Scientist: This site on a RidA family protein is mostly helical, with exposed aromatic and small nonpolar side chains lying beside polar and acidic ones. How does a minibinder cover the greasy parts while satisfying the polar groups?

The target is: MKREAVNPVTWSLAFGFNQGEVVTGQSRTLYISGQTATSREGRPEHDGDIAAQVELAMDNLEAVLVEAGMSLADLVRLNVYTTDVDALVSHYGRVAARLAAADVAPTTTMLGVCRLAIPGQLVEIEGTAVG

The starting binder is: GREERVERIVEAYYRRFLERRREILAREGASEERDEDEESFLEYFIQVMRQGAKLGFDDDELDQVFDIMLPYYVSFVRSKLAR

Here is the predicted structure of the unmutated complex.
Amino acid sequence: MKREAVNPVTWSLAFGFNQGEVVTGQSRTLYISGQTATSREGRPEHDGDIAAQVELAMDNLEAVLVEAGMSLADLVRLNVYTTDVDALVSHYGRVAARLAAADVAPTTTMLGVCRLAIPGQLVEIEGTAVG
Amino acid sequence: GREERVERIVEAYYRRFLERRREILAREGASEERDEDEESFLEYFIQVMRQGAKLGFDDDELDQVFDIMLPYYVSFVRSKLAR
């Protein structure tokens, strides 16, 4: 498998994401459903606390990776949805640090949405990994 | 070495952020006090500038990153005033 970063501009690398990425010859592709701040039992957690919610959502995303025999380093794509972009950006440093520690810069989109499906959830993260 | 150079760059941009922060807060009529949310933003700002420096970004690239981040900070401030 070969992964080639595509960056006609480089500024996004400081933020921890590639502008594009070409993947050739992968044997597996993992599509990860949107993860929110939910417990193992499916209970919504951290109502009103976007910082704690983004941490748990990332923990849940990583748990899916681990279950598939993968890691954060295998991510090629993240989509981040939030009801409050300004609040999320102010707390995104912990996510960026986790990705940097894994030496991965997945292509990333962050969007504001009117609401998420689960009441009280302020952030939802989906991703794609390759192996 | 490289680690010292990176930290000098980060310190320089941190001072520039604080100067620009003062100007932005004055224009928006906001308090100089920082809460937990703003401290988190500052940590993220520092982390982004450090990453750019570690990647070997030149002054123009680092300035571009700095200028990209300031609108996020302005939006953050306005969001708190609207609450």
């Amino acid at each position: 498998m070969k992964r080639e970063a595509v960056n006609p501009v480089t500024w996004s690398l400081a933020f921890g994401f590639n502008q594009g990425e070409v993947v050739t010859g992968q044997s597996r592709t993992l599509y990860i459903s949107g993860q929110t701040a939910t417990s193992r039992e499916g209970r919504p957690e951290h109502d009103g606390d976007i910082a704690a919610q983004v941490e748990l959502a990332m923990d849940n995303l990583e748990a899916v990776l681990v279950e598939a025999g993968m890691s954060l380093a295998d991510l090629v794509r993240l989509n981040v949805y939030t009801t409050d972009v300004d609040a999320l950006v102010s707390h995104y440093g912990r996510v960026a640090a986790r990705l940097a520690a894994a030496d991965v810069a997945p292509t990333t989109t962050m969007l504001g949405v009117c609401r998420l499906a689960i009441p009280g959830q302020l952030v939802e993260i989906e991703g794609t990994a390759v192996g | 070495g490289r680690e010292e150079r990176v930290e000098r760059i980060v310190e320089a941009y941190y001072r520039r952020f604080l100067e620009r922060r003062r100007e932005i807060l004055a224009r928006e009529g906001a308090s100089e006090e920082r809460d937990e949310d703003e401290e988190s933003f500052l940590e993220y700002f520092i982390q982004v500038m450090r990453q750019g420096a570690k990647l070997g970004f030149d002054d123009d690239e680092l300035d571009q990153v700095f200028d990209i981040m300031l609108p996020y900070y302005v939006s953050f401030v306005r969001s708190k005033l609207a609450r």

Colleague: The structures here are computed, so every effect on binding is a prediction too. The binder's second helix runs across target S90, H91 and G93 toward A14 and F15. Its third helix covers target W11 and F15 and continues toward D86.

Scientist: I only have budget for variants that improve binding. Does this binder variant qualify: S to Y at position 40, Y to V at 44, I to N at 68 and F to N at 76?

Colleague: It doesn't; predicted binding drops sharply. Binder Y40 rests on target S90 and H91 without serine's hydrogen bonds. V44 only grazes the V89, Y92 and G93 patch that tyrosine covered, and N68 largely lets go of W11 and F15. N76 adds hydrogen bonds to target S90 and the D86 backbone, but these apparently can't offset the combined losses.

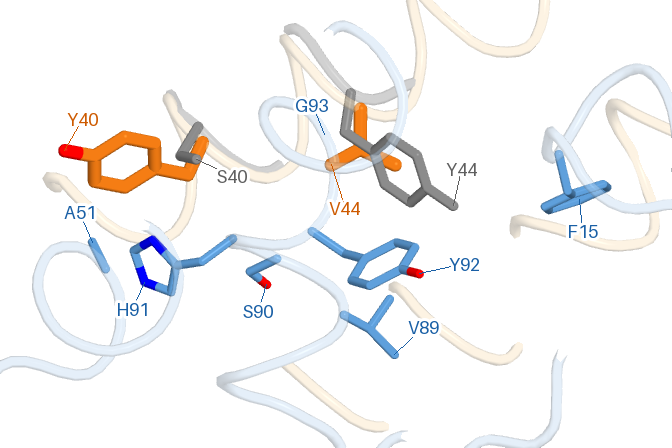
Y to V at position 44 and S to Y at 40 near target V89, S90, H91, Y92 and G93, with old side chains gray, new ones orange and target residues blue. Each close-up shows one of several predicted models, with close polar atoms joined by dashes; only those that persist from model to model count as bonds in the text.

Scientist: Would you keep or drop G to A at position 52?

Colleague: Keep it; predicted binding improves, and this becomes the current lead. Both residues only brush target A14. Elsewhere, binder S40 gains packing against target H91 while binder F57 loses A14, so contacts explain little. Alanine favors helices more than glycine does and may steady the second helix.

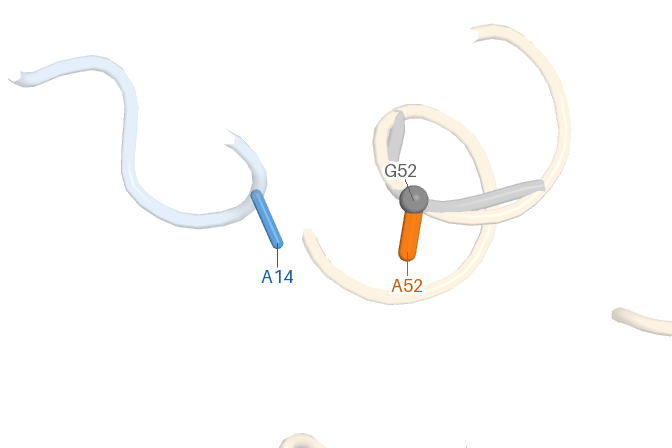
G to A at position 52 beside target A14.

Scientist: Classify F to K at position 41, Q to N at 51, L to G at 55 and S to N at 75: enhancing, neutral or detrimental?

Colleague: Strongly detrimental, by prediction. Binder K41 still touches target S90, but its hydrogen bond moves from that backbone to D86's. N51 stays on target A14, while G55 gives up L13 and N75 loses serine's bond to D86. Binder S40 also releases S90 and H91. The damage is too widespread to pin on one substitution.

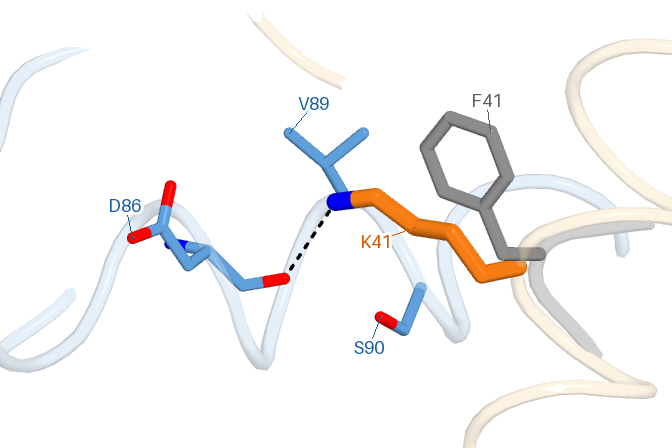
F to K at position 41 with target D86, V89 and S90.

Scientist: Does Q to R at position 51 earn a place in my budget?

Colleague: It doesn't; predicted binding goes down. Arginine keeps glutamine's contact with target A14 and adds a hydrogen bond to the L13 backbone. Farther along the helix, however, binder D37 and S40 lose their hydrogen bonds to the target's S90 and H91 region. The new bond may come with a shift that costs more than it gains.

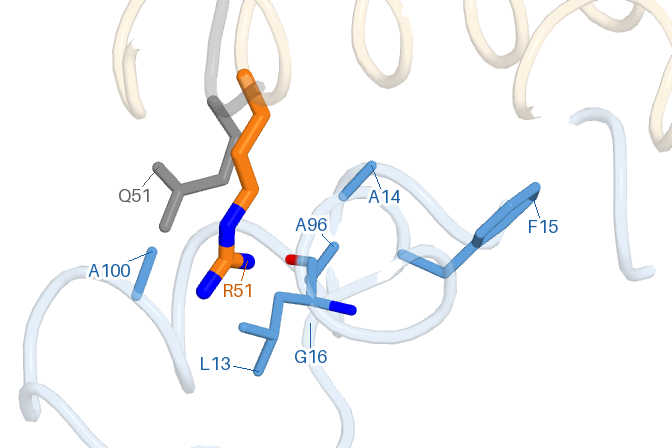
Q to R at position 51 with target L13, A14 and A96.

Scientist: Keep or drop S to V at position 40, Q to M at 51, A to V at 52 and V to M at 65?

Colleague: Drop it; predicted binding suffers badly. No reliable bound arrangement emerges, so there are no new contacts to read. Valine lacks the hydroxyl binder S40 offered to target S90 and H91, and methionine could crowd the spot where binder V65 met W11, A14 and F15. Both explanations are conjecture.

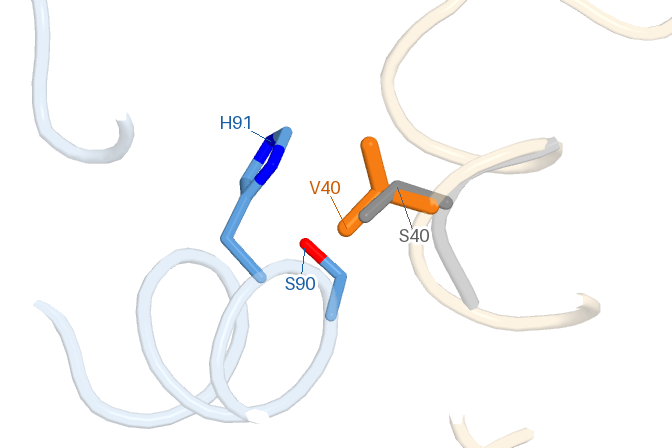
S to V at position 40 near target S90 and H91, with the variant laid onto the earlier design's pose.

Scientist: How would you classify Q to R at position 47, L to F at 55, Q to A at 64 and S to G at 79?

Colleague: Detrimental to predicted affinity. Binder R47 still touches target A97 but loses glutamine's bond to the G93 backbone. F55 stays on target L13, while the shortened A64 and G79 leave W11 and D86. Binder D37 and S40 lose their hydrogen bonds again, and new contacts with target A14 and A96 apparently don't compensate.

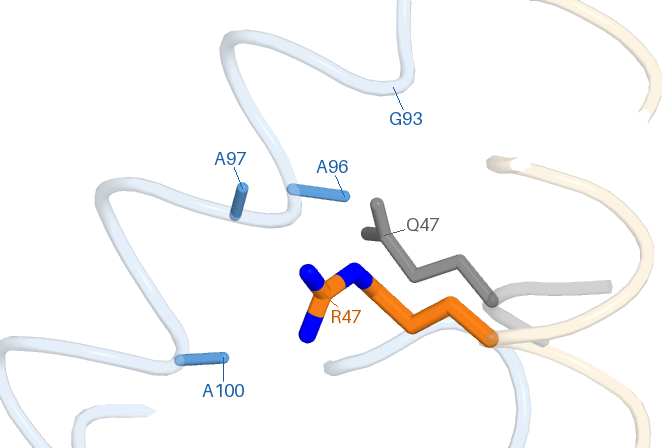
Q to R at position 47 with target G93, A96 and A97.

Scientist: Is there a case for spending on Y to R at position 44, I to M at 68, F to M at 76 and R to K at 83?

Colleague: No; predicted binding is about flat. Binder R44 trades tyrosine's packing for a hydrogen bond to the target F15 backbone. M68 keeps target W11 but loses F15, M76 only skims D86 and S90, and K83 preserves the salt bridge with D84. Binder E36 picks up target H91, so gains and losses may cancel.

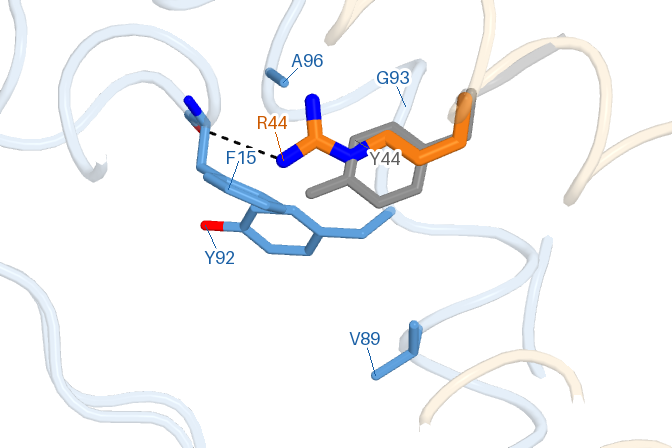
Y to R at position 44 with target F15, V89, Y92 and G93.

Scientist: Would you keep Y to N at position 44 on its own?

Colleague: Drop it; predicted binding falls steeply. Asparagine hydrogen-bonds to the backbone of target V89 and G93 but loses the ring's packing, and binder D37 and S40 both release target H91. Since the arginine variant held level without that packing, the ring can't be the whole story. Asparagine's short reach and poor fit in helices may matter too.

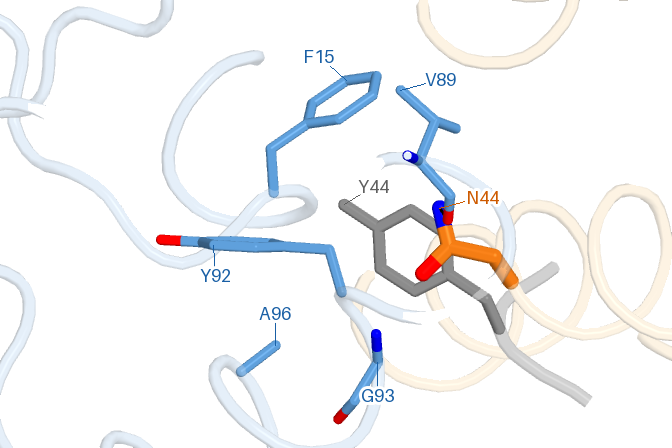
Y to N at position 44 with target V89, Y92 and G93.

Scientist: Enhancing, neutral or detrimental: Y to F at position 44, Q to L at 51, V to I at 65 and R to Y at 83?

Colleague: Detrimental, in the model. Binder F44 keeps tyrosine's contacts and adds target F15, while L51 and I65 keep their predecessors' partners. But Y83 can't form the salt bridge with target D84, binder Q47 and E61 lose their bonds to G93 and T10, and binder Q64 leaves W11. Those losses plausibly outweigh the extra nonpolar contact.

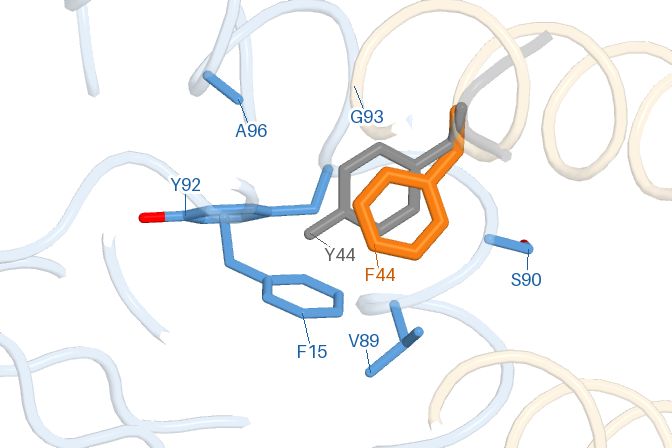
Y to F at position 44 with target F15, V89, Y92 and G93.

Scientist: Does V to K at position 48 qualify for the budget?

Colleague: It doesn't; binding is predicted to be much weaker. Valine sat against target A14 and F15, and lysine keeps only F15. Binder D37 and S40 also lose their hydrogen bonds. A long, charged side chain probably fits this nonpolar patch poorly and displaces the helix.

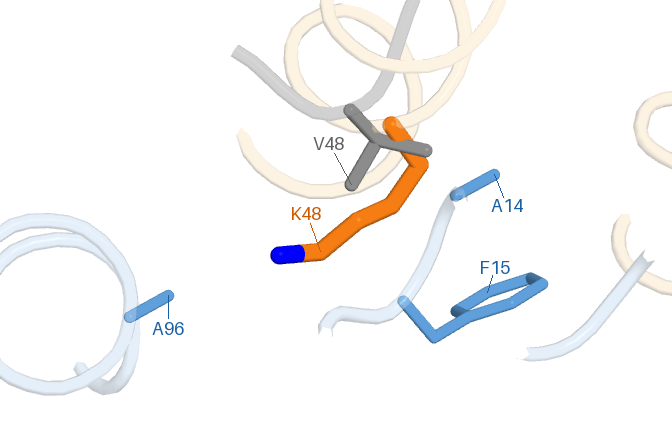
V to K at position 48 with target A14 and F15.

Scientist: Keep or drop S to L at position 40, Q to S at 47, F to H at 57 and S to N at 79?

Colleague: Drop it; the predicted loss is large. Binder L40 touches target H91 without serine's hydrogen bonds, and S47 hardly reaches G93. In the binder's loop, H57 loses target W11 and only grazes T10. N79 stays on target D86, but binder D37 and F41 release H91 and S90. Both ends of the second helix seem to loosen.

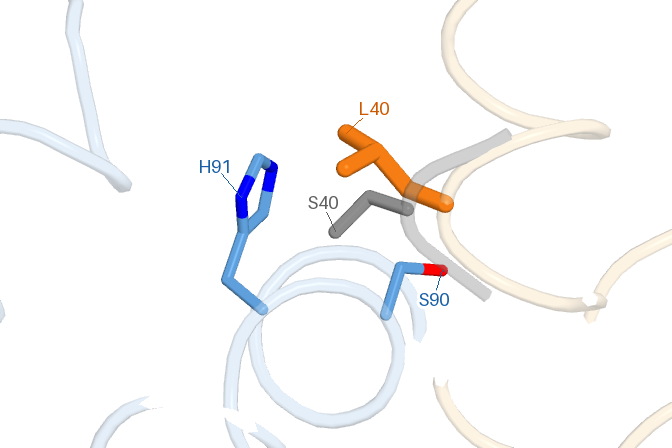
S to L at position 40 with target S90 and H91.

Scientist: What class fits Q to E at position 47, A to R at 52, E to K at 61 and S to T at 79?

Colleague: Strongly detrimental, as predicted, with no trustworthy pose to inspect. Arginine may be too bulky where binder A52 sat near target A14, and glutamate can't donate the hydrogen bond that binder Q47 made to the G93 backbone. Neither idea is tested separately.

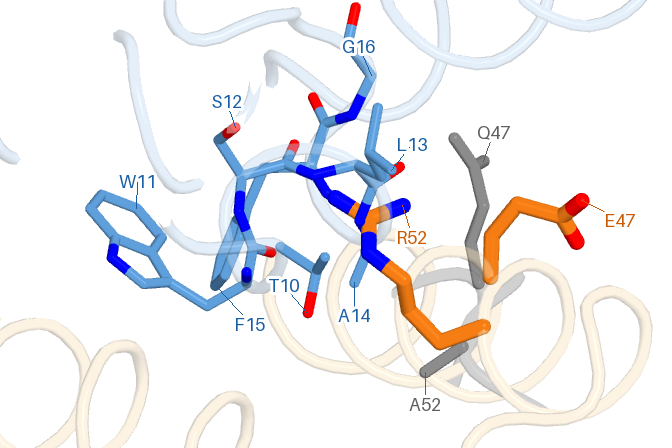
Q to E at position 47 and A to R at 52 with target T10 through G16, the variant laid onto the earlier design's pose.

Scientist: Should my budget cover F to T at position 41, Y to M at 44, E to Y at 61 and R to K at 83?

Colleague: No; predicted binding falls a long way, and again the pose is too uncertain to read. The variant removes binder rings that lay on target V89, S90, Y92 and G93, plus the glutamate bonded to T10. K83 seems a less likely cause, since it held the salt bridge earlier.

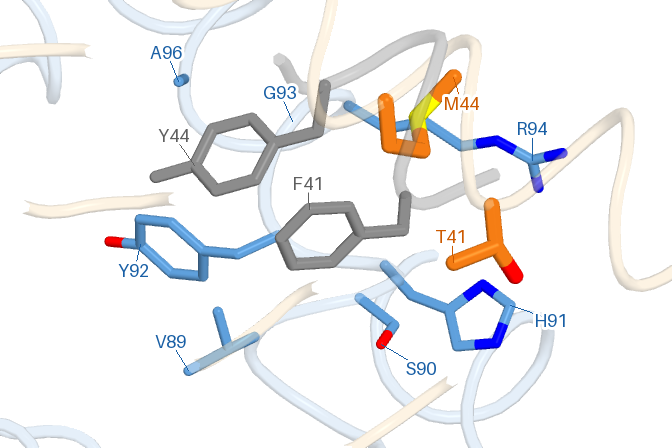
Y to M at position 44 and F to T at 41 with target V89 through R94.

Scientist: Would you keep L to M at position 18, Q to R at 51, Y to L at 72 and F to L at 76?

Colleague: Keep it; predicted binding improves, and all these substitutions pass into the current lead. Binder R51 stays on target A14 and now bonds to the A96 backbone. Position 72 moves from target F15 to V89, and position 76 from S90 to D86. Position 18, in the first helix, has no lasting target contact either way. R51 alone was unfavorable, so the smaller leucines may let it settle differently, though no substitution can claim the credit.

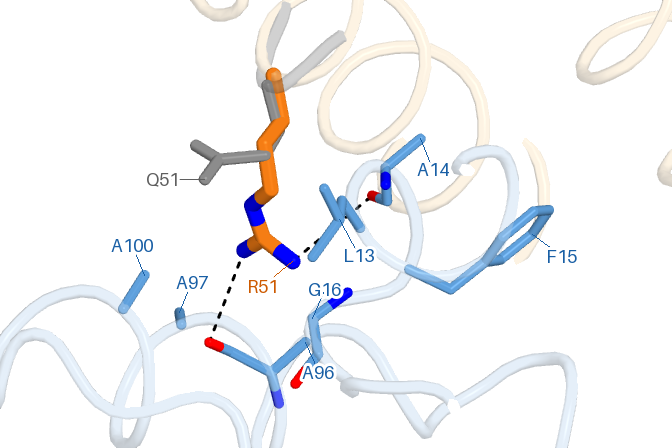
Q to R at position 51 with target L13, A14 and A96.

Scientist: How do you classify Q to H at position 47, V to L at 48, F to Y at 57 and E to K at 61?

Colleague: Detrimental to computed affinity. Binder Y57 gains hydrogen bonds to the backbone of target T10, W11 and A14, and K61 still bonds to T10. But H47 leaves target G93 for A96, L48 loses A14, and binder V65 comes off W11 and A14. The added bonds seem not to repay the disturbed packing.

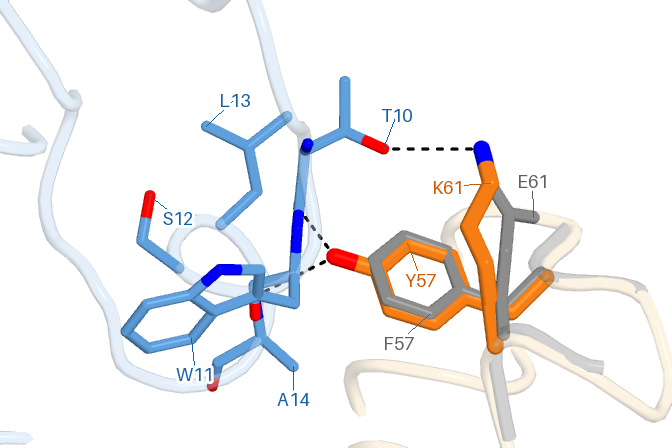
F to Y at position 57 and E to K at 61 with target T10 through A14.

Scientist: Does going back from L to F at position 76 qualify for the budget?

Colleague: It doesn't; predicted binding is essentially unchanged, so L76 stays. Leucine rests on target D86 and phenylalanine on S90. Either seems acceptable, which suggests this position didn't drive the previous gain.

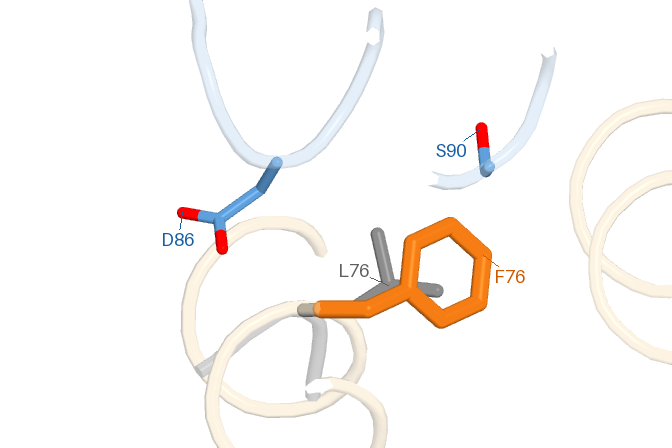
L to F at position 76 with target D86 and S90.

Scientist: Which design is best overall?

Colleague: The current lead, carrying M18, R51, A52, L72 and L76. It is predicted to bind far better than the start, with a confidently modeled interface.

Its sequence is: GREERVERIVEAYYRRFMERRREILAREGASEERDEDEESFLEYFIQVMRRAAKLGFDDDELDQVFDIMLPLYVSLVRSKLAR

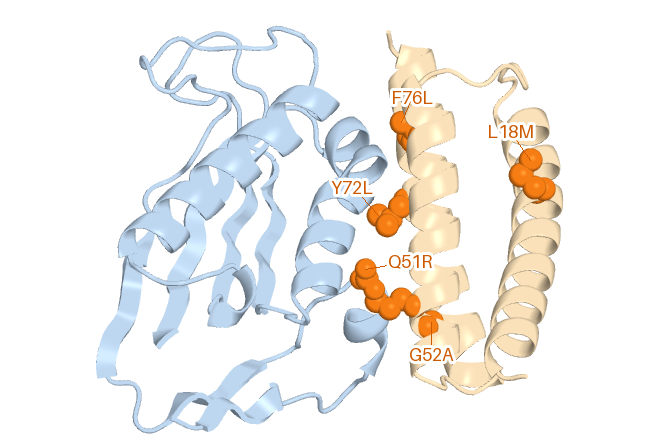
The whole final complex, with the target pale blue, the binder pale orange and side chains that differ from the start as orange spheres.

Scientist: So what does this target want from a binder?

Colleague: The predictions favor nonpolar cover over target W11, A14 and F15, supplied by binder V48, F57, V65, I68 and M69, and a large side chain such as Y44 over target V89, Y92 and G93. Around that, they favor keeping polar partners: binder D37 and S40 at target H91 and S90, Q47 at G93, E61 at T10, and a positive charge at position 83 facing D84. Much of that evidence comes from grouped substitutions.

They also favor alanine over glycine at binder position 52, and R51 only in company with M18 and L72, while position 76 accepts leucine or phenylalanine. They disfavor lysine at 48, asparagine at 44, and new hydrogen bonds that come at the expense of existing packing or the hold on target S90 and H91.